Researcher: The target is oligoendopeptidase F from a Saprospiraceae bacterium, possibly just one domain of it, and the site lies along its helices.

Target sequence: MTDKAKVYLSDLHFEHNQWLSELKFWDEEINSFTKRLEEVVERYNDNEIRAKIEHFQNRFLLNHQAINKQIKEVNKHEKILARYAEHHMSTLENTPVHDHASLRELMQVQRAMYAELKSEYYSFLTKNI

Starting binder, an 82-residue minibinder: DFDFDFDFDFDDDDDLDDEEKFERIERAAERVARNAGNTAAISLALFYLLLFVLASSNYSKLTPLFVRVYRRLRRKKKKLEQ

A model of the two together, with the target as the first chain:
């Protein structure tokens, strides 16, 4: 019978810190983009441009909500790791490992969706603003 | 304009679990993807699904379902951008 690979708290903690750093940076970017759009909308009377601005405002709002929800989930997992460390355990059970892998997949999707939003936003600014 | 309903009402059916609620939202997102000629509506639908998954206490169970839908709708979005 072969031993299964162990999952270490320090490895998950490191990845959580990387995710939190990314998410906090994206939150700062979205705040900046949102403020920029508020300034831009006051300058334009064209209905088509204004509709596109409103569409980006909605997308930034939804992304801000998703980023904040992901931050909350990562922090919940950090509390689980803290409990294991408090009991002098260095490895995890299957359920926390599976939950972490799910968060990794959601983080990957969120990263891709945010990158696409930024690309579309910058293209909009270049072409119309 | 897009016709995706962002104010999805579940208060008339207390029997729905998170997977059934996800499936209802997914069907609405698929209708948007079939009917919409613009990529912005598809992007919004995907964000609503992501928010639902993140809000669920069963996100680990919903994650594979969401990733499958995400990949499918992303391909449709790319085709519309060509």
């Amino acid at each position: 019978m072969t031993d299964k690979a162990k999952v270490y708290l320090s490895d998950l903690h490191f990845e959580h810190n990387q995710w939190l750093s990314e998410l906090k940076f994206w939150d700062e970017e979205i705040n900046s983009f949102t403020k920029r759009l508020e300034e831009v909308v006051e300058r334009y009377n064209d209905n088509e441009i204004r509709a596109k601005i409103e569409h980006f405002q909605n997308r930034f709002l939804l992304n801000h909500q998703a980023i904040n929800k992901q931050i909350k989930e990562v922090n919940k997992h950090e509390k689980i790791l803290a409990r294991y460390a408090e009991h002098h355990m260095s490895t995890l059970e299957n359920t926390p490992v599976h939950d972490h892998a799910s968060l990794r997949e959601l983080m990957q999707v969120q990263r891709a969706m945010y990158a696409e939003l930024k690309s579309e936003y910058y293209s909009f600014l270049t072409k119309n603003i | 304009d897009f016709d995706f309903d962002f104010d999805f009402d579940f208060d008339d059916d207390d029997d729905l679990d998170d997977e059934e609620k996800f499936e209802r939202i997914e069907r609405a997102a698929e209708r948007v993807a079939r009917n919409a000629g613009n990529t912005a509506a598809i992007s919004l639908a995907l964000f609503y699904l992501l928010l639902f998954v993140l809000a669920s206490s069963n996100y680990s169970k919903l994650t594979p379902l969401f990733v499958r839908v995400y990949r499918r709708l992303r391909r449709k979005k790319k085709k519309l951008e060509q």

How do they meet?

Modeller: All the structures and binding changes here are computed, not observed. The binder's second helix lies along the target's His55, Leu62, Ala66 and Lys69. Its third covers the target's Leu106, Val109 and Met113, with polar contacts at either end. Each candidate is compared with the incumbent, the best design so far.

Researcher: Do serine in place of the binder's Tyr48 and lysine in place of Leu54 improve or spoil predicted binding?

Modeller: They spoil it badly. Ser48 loses the tyrosine's contact with the target's Leu62. Lys54 still lies against the target's Ala66 and Lys69 and adds hydrogen bonds, including to Gln70 and Gln110, but these may not repay confining a charge near another lysine.

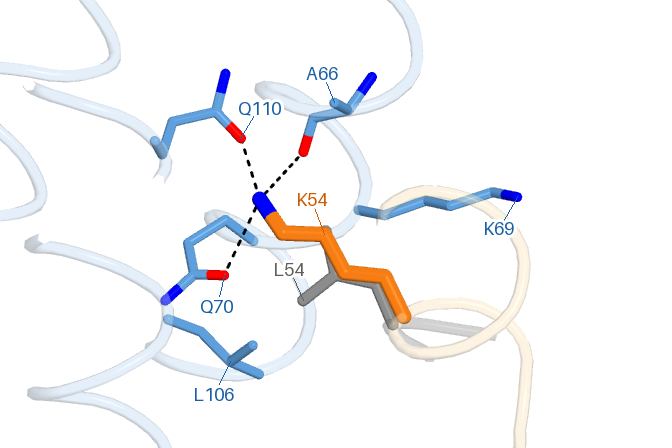
Lysine in place of Leu54 by the target's Ala66, Lys69 and Gln70, with the old side chain gray, the new orange and target residues blue. Each close-up shows one of several predicted models, with close polar atoms joined by dashes; some don't hold up in repeat predictions, and the text doesn't count them.

Researcher: Would you expect lysine in place of Leu46 and glycine in place of Leu54 to help engagement?

Modeller: No, they should hinder it severely, and no reliable bound arrangement emerges. Leu46 only grazed the target's Met113. Glycine removes the side chain that covered the target's Ala66 and Lys69, and may also loosen the helix.

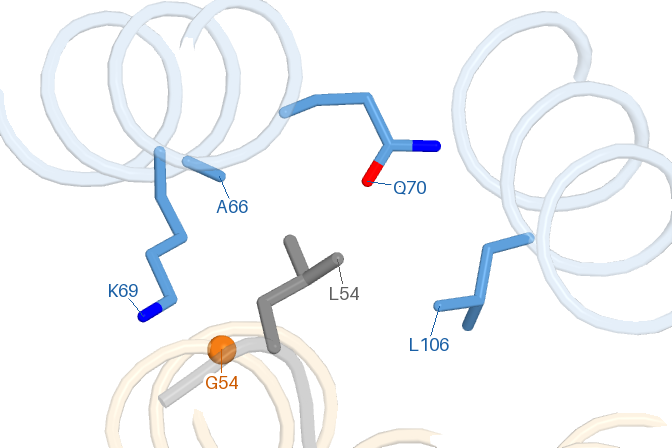
Glycine in place of Leu54 by the target's Ala66, Lys69 and Gln70.

Researcher: With histidine in place of Phe47, methionine in place of Tyr48, histidine in place of Val67 and asparagine in place of Lys77, should binding be worse than the incumbent's?

Modeller: Yes, far worse, by prediction. His47 and Met48 both stay against the target's Leu62, and His47 hydrogen-bonds to Asn63, while His67 hardly reaches the target. Asn77 gives up salt bridges to the target's Glu116 and Glu120, though no single change can be blamed.

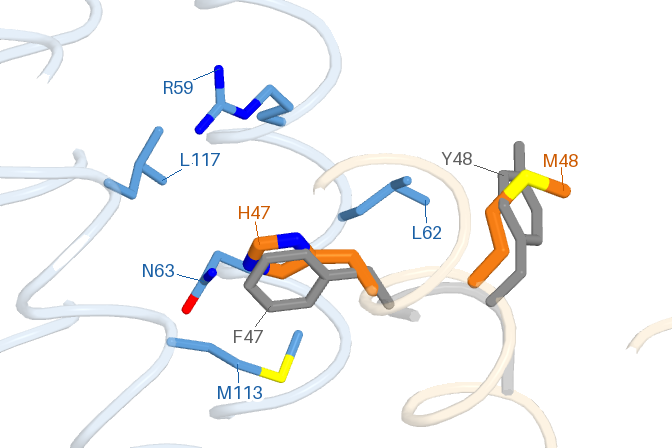
Histidine in place of Phe47 and methionine in place of Tyr48 by the target's Leu62, Asn63 and Met113.

Researcher: Is the binder modelled as less sticky with isoleucine in place of Tyr48, valine in place of Thr63, leucine in place of Val67 and phenylalanine in place of Leu73?

Modeller: Yes, less sticky in the model. Val63 keeps threonine's contacts, Leu67 rests on the target's Glu105, and Phe73 stays clear. Ile48, perhaps too short, no longer reaches the target's Leu62.

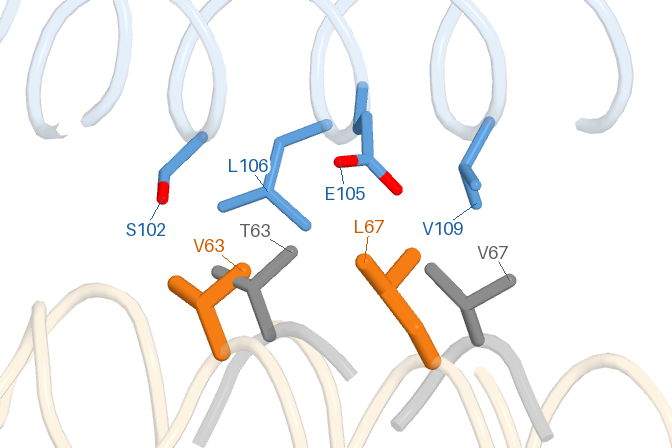
Valine in place of Thr63 and leucine in place of Val67 by the target's Ser102, Glu105 and Leu106.

Researcher: What happens to predicted affinity with isoleucine in place of Leu44 and glutamine in place of Ser60?

Modeller: Predicted affinity rises, making this the incumbent. Ile44 keeps contact with the target's His55 and adds Arg59. Gln60 gives up serine's hydrogen bond to the target's Ser102, but keeps the one to Asp99 and now nestles against that residue. The binder's Phe47 also reaches the target's Arg59 and Leu117, suggesting a snugger fit.

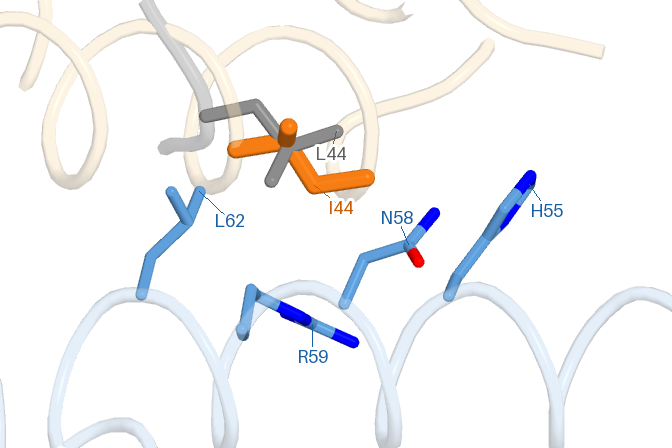
Isoleucine in place of Leu44 by the target's His55 and Arg59.

Researcher: Do valine in place of Ile44, asparagine in place of Leu51, glutamine in place of Lys77 and isoleucine in place of Leu80 improve or spoil computed binding?

Modeller: They seem to do neither, so the incumbent stays. Val44 loses the target's His55, Gln77 loses the salt bridges, and Ile80 makes no lasting contact. Asn51 may compensate by hydrogen-bonding to the target's Lys69 and the backbone of Leu62 and Ala66.

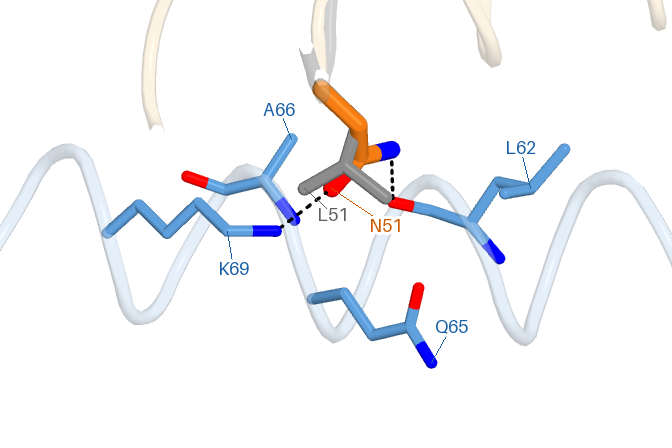
Asparagine in place of Leu51 by the target's Leu62, Ala66 and Lys69.

Researcher: Would you expect help from tyrosine in place of Phe47, asparagine in place of Leu50, arginine in place of Leu54 and arginine in place of Tyr70?

Modeller: No, they should greatly hinder engagement, and the model cannot place the binder with confidence. The old side chains together covered the target's Leu62, Ala66, Leu106, Val109 and Met113. That greasy surface probably cannot accommodate so much polarity and charge at once.

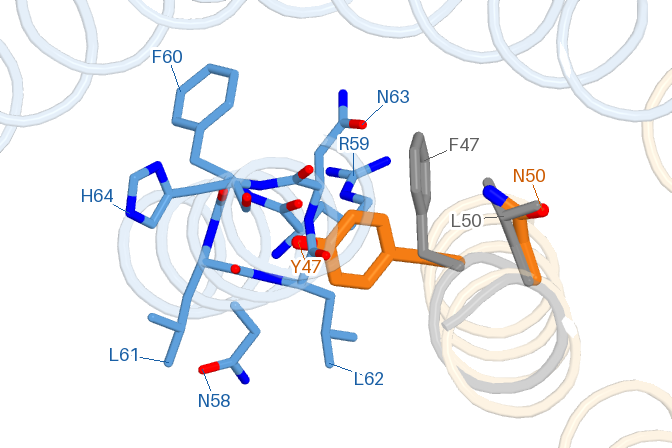
Tyrosine in place of Phe47 and asparagine in place of Leu50, laid onto the earlier design's pose near the target's Arg59, Leu62 and Asn63.

Researcher: Should the candidate with tyrosine in place of Asp1, lysine in place of Gln60, valine in place of Phe66 and lysine in place of Glu81 bind worse than the incumbent?

Modeller: Yes, it is predicted to be much worse. Tyr1 merely brushes the target, while Lys60 and Lys81 form salt bridges to its Asp99 and Glu116. Those look favorable, so suspicion falls on Val66, which leaves little of phenylalanine's cover over the target's Leu106 and Val109.

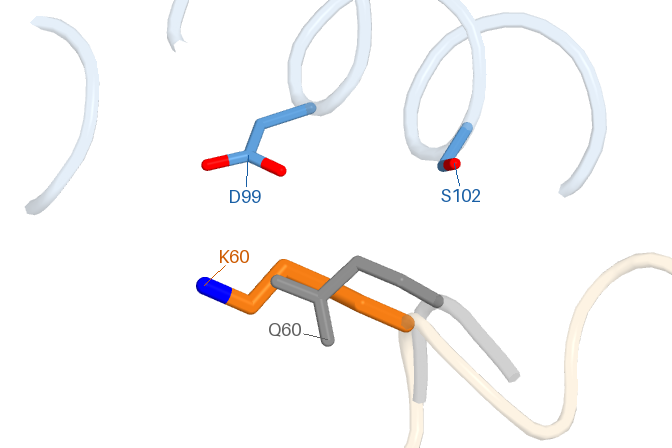
Lysine in place of Gln60 by the target's Asp99 and Ser102.

Researcher: Does modelled stickiness drop with serine in place of Ala40, glycine in place of Ala55, aspartate in place of Tyr59 and valine in place of Thr63?

Modeller: No, it comes out about equally sticky, and the incumbent stands. Ser40 hydrogen-bonds to the target's His55, Gly55 eases off Lys69, and Val63 still meets Leu106. Asp59 abandons the target's Glu73, Ser102 and Leu103, so the tyrosine's contacts seem dispensable or offset here.

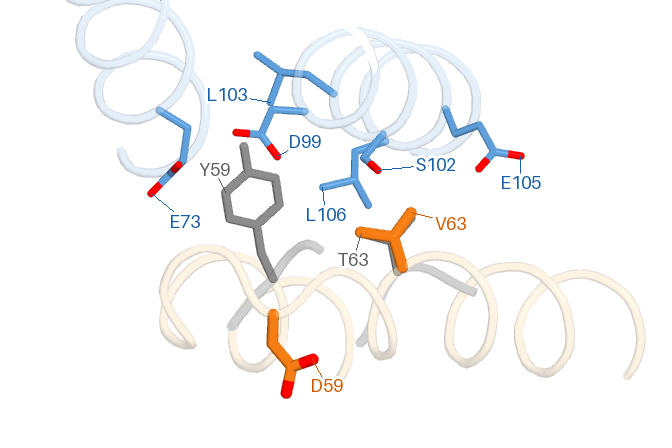
Valine in place of Thr63 and aspartate in place of Tyr59 by the target's Glu73, Ser102 and Leu106.

Researcher: What happens to computed affinity with serine in place of Asp1, glutamine in place of Phe47, asparagine in place of Leu51 and arginine in place of Glu81?

Modeller: Computed affinity rises, and this candidate becomes the incumbent. Ser1 stays off the target. Gln47 covers less than phenylalanine, but still meets the target's Leu62 and Met113 and hydrogen-bonds to Asn63. Asn51 trades nonpolar contact for a hydrogen bond to the Leu62 backbone. Arg81 turns likely repulsion from the target's Glu116 and Glu120 into salt bridges. The credit cannot be divided among them.

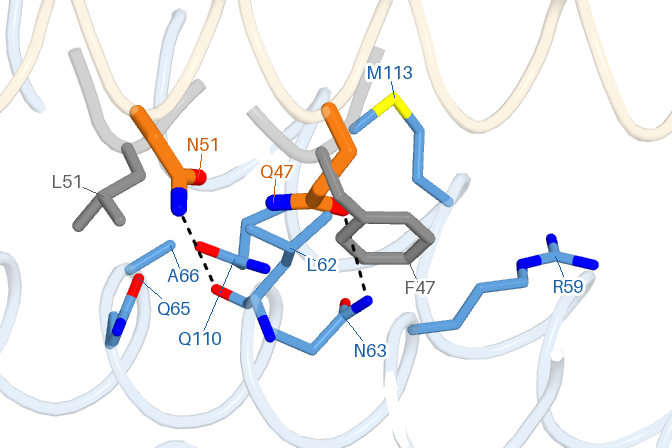
Glutamine in place of Phe47 and asparagine in place of Leu51 by the target's Leu62, Asn63 and Met113.

Researcher: Do glycine in place of Ser57 and valine in place of Thr63 improve or spoil predicted binding?

Modeller: Apparently neither, so they are not kept. The binder's position 57 is in a loop, free of the target. Valine, shaped like threonine, slips off the target's Ser102 but keeps Glu105 and Leu106, suggesting the hydroxyl matters little.

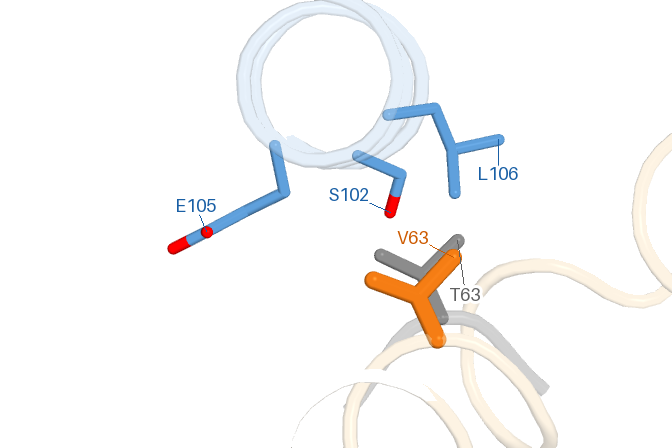
Valine in place of Thr63 by the target's Ser102, Glu105 and Leu106.

Researcher: Would you expect glutamate in place of Phe6 and alanine in place of Asn58 to help engagement?

Modeller: No, predicted engagement seems unaffected, leaving the incumbent in place. Both are loop positions with no lasting target contact before or after.

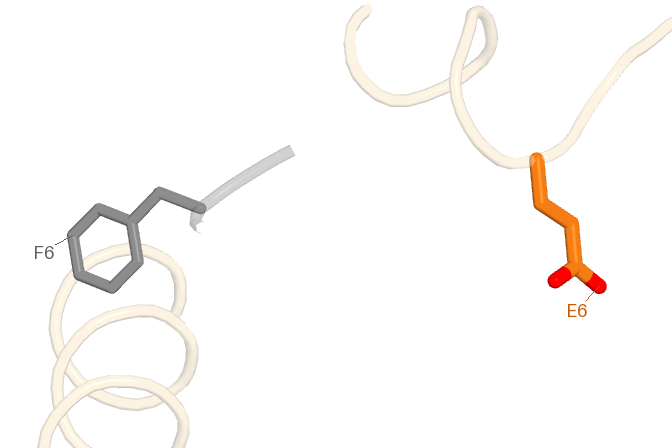
Glutamate in place of Phe6, with the old binder laid onto the new pose and no target residue close enough to draw.

Researcher: With asparagine in place of Tyr59 and isoleucine in place of Tyr70, should it bind worse than the incumbent?

Modeller: Yes, the prediction is worse. Asn59 hydrogen-bonds to the target's Glu73 but loses His77 and Leu106. Ile70 keeps the target's Val109 but no longer reaches Met113. Since an earlier candidate tolerated losing Tyr59, the smaller side chain at 70 is the likelier cause.

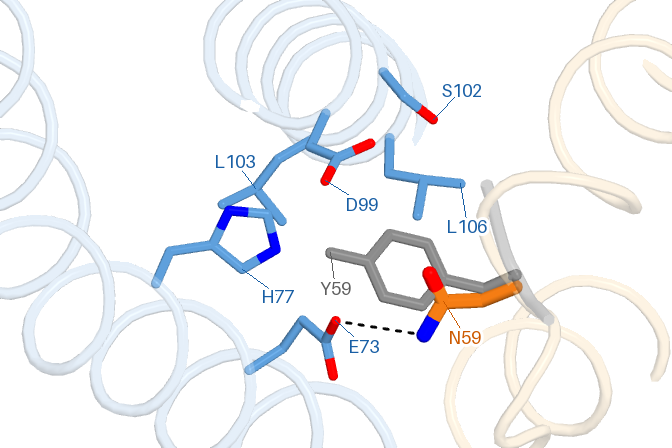
Asparagine in place of Tyr59 by the target's Glu73, His77 and Leu106.

Researcher: Is it modelled as less sticky with tryptophan in place of Leu50 and histidine in place of Leu54?

Modeller: Yes, far less sticky in the model. Trp50 spreads onto the target's Leu106 and Val109 and hydrogen-bonds to Gln110, while His54 bonds to Gln70 and the Ala66 backbone. These richer contacts don't explain the loss, though the rings may crowd a space that suits leucines.

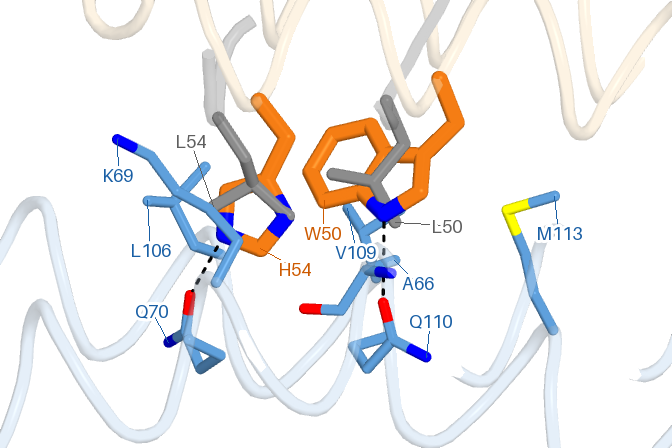
Histidine in place of Leu54 and tryptophan in place of Leu50 by the target's Ala66, Gln70, Leu106 and Gln110.

Researcher: What happens to predicted affinity with glutamate in place of Leu54, phenylalanine in place of Tyr59, isoleucine in place of Val67 and methionine in place of Arg81?

Modeller: Predicted affinity falls. Glu54 hydrogen-bonds to the target's Gln70, but loses Lys69 and puts a charge against Ala66. Phe59, lacking a hydroxyl, loses the bond to the target's His77 and shifts to Ser102 and Leu103. Ile67 leans on the target's Glu105, and Met81 forfeits the salt bridges. Several of these could contribute.

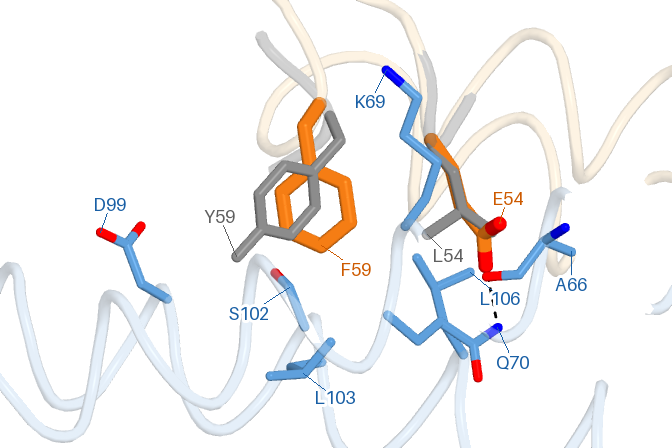
Phenylalanine in place of Tyr59 and glutamate in place of Leu54 by the target's Ala66, Gln70, Ser102 and Leu103.

Researcher: Do serine in place of Ala40 and lysine in place of Arg75 improve or spoil computed binding?

Modeller: They seem to do neither, and the incumbent remains. Ser40, like alanine, only skims the target around His55, and the binder's position 75 has no lasting contact either way.

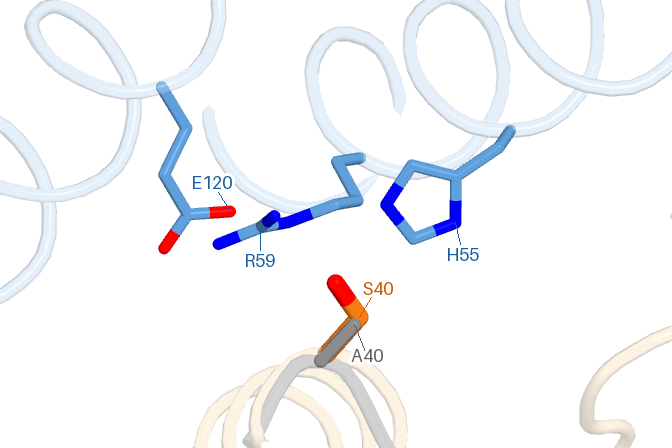
Serine in place of Ala40 by the target's His55, Arg59 and Glu120.

Researcher: Would you expect lysine in place of Tyr59 and isoleucine in place of Thr63 to help engagement?

Modeller: No, modelled engagement is about unchanged, so neither is kept. Lys59 loses the target's His77 and Leu106 but forms a salt bridge with Glu73, perhaps an even trade. Ile63 still sits against the target's Ser102 and Leu106.

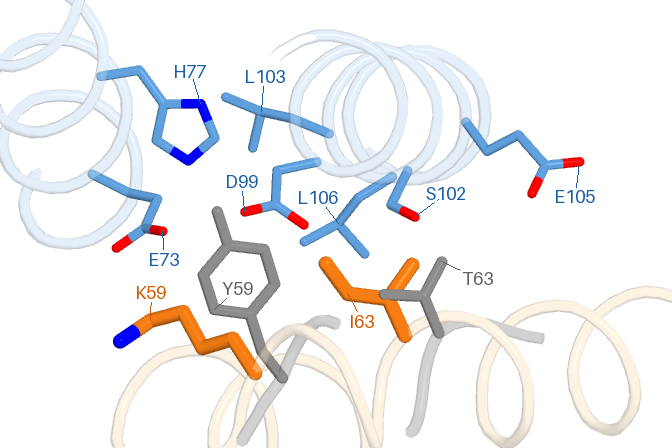
Lysine in place of Tyr59 and isoleucine in place of Thr63 by the target's Glu73, Ser102 and Leu106.

Researcher: Which design is best overall?

Modeller: The one carrying Ser1, Ile44, Gln47, Asn51, Gln60 and Arg81. It is predicted to bind far better than the start, with a confidently modelled interface.

Final sequence: SFDFDFDFDFDDDDDLDDEEKFERIERAAERVARNAGNTAAISIALQYLLNFVLASSNYQKLTPLFVRVYRRLRRKKKKLRQ

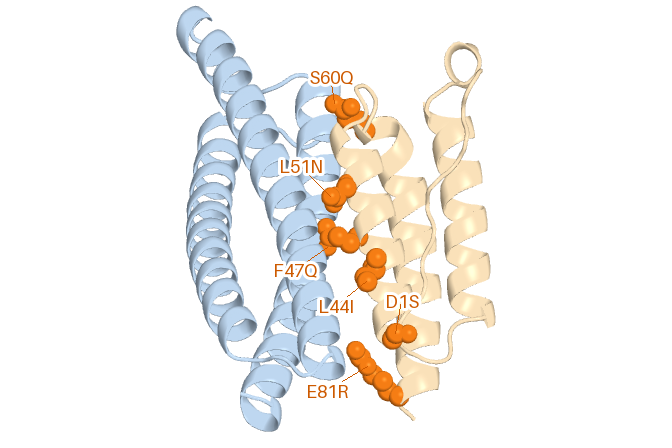
The whole final complex, with the target pale blue, the binder pale orange and side chains that differ from the start as orange spheres.

Researcher: What does this target want from a binder?

Modeller: The predictions favor a nonpolar center with polar partners around it, although changes always came in groups, so individual roles are inferred. The center has the binder's Leu50 on the target's Gln110 and Met113, and Leu54 on Ala66, Lys69 and Gln70. The binder's aromatic Tyr48, Phe66 and Tyr70 cover the target's Leu62, Leu106, Val109 and Met113. Every candidate that replaced any of these fared worse in the model.

Around them, the favored combination is Ile44 by the target's His55 and Arg59, the amides Gln47 and Asn51 bonding to Asn63 and the Leu62 backbone, Gln60 by Asp99, and positive Lys77 and Arg81 facing Glu116 and Glu120. The binder's positions 40, 59 and 63 appear more forgiving.

The predictions argue against shrinking the central aromatics, putting charge or bulk where the central leucines sit, or giving up that nonpolar fit for extra hydrogen bonds and salt bridges.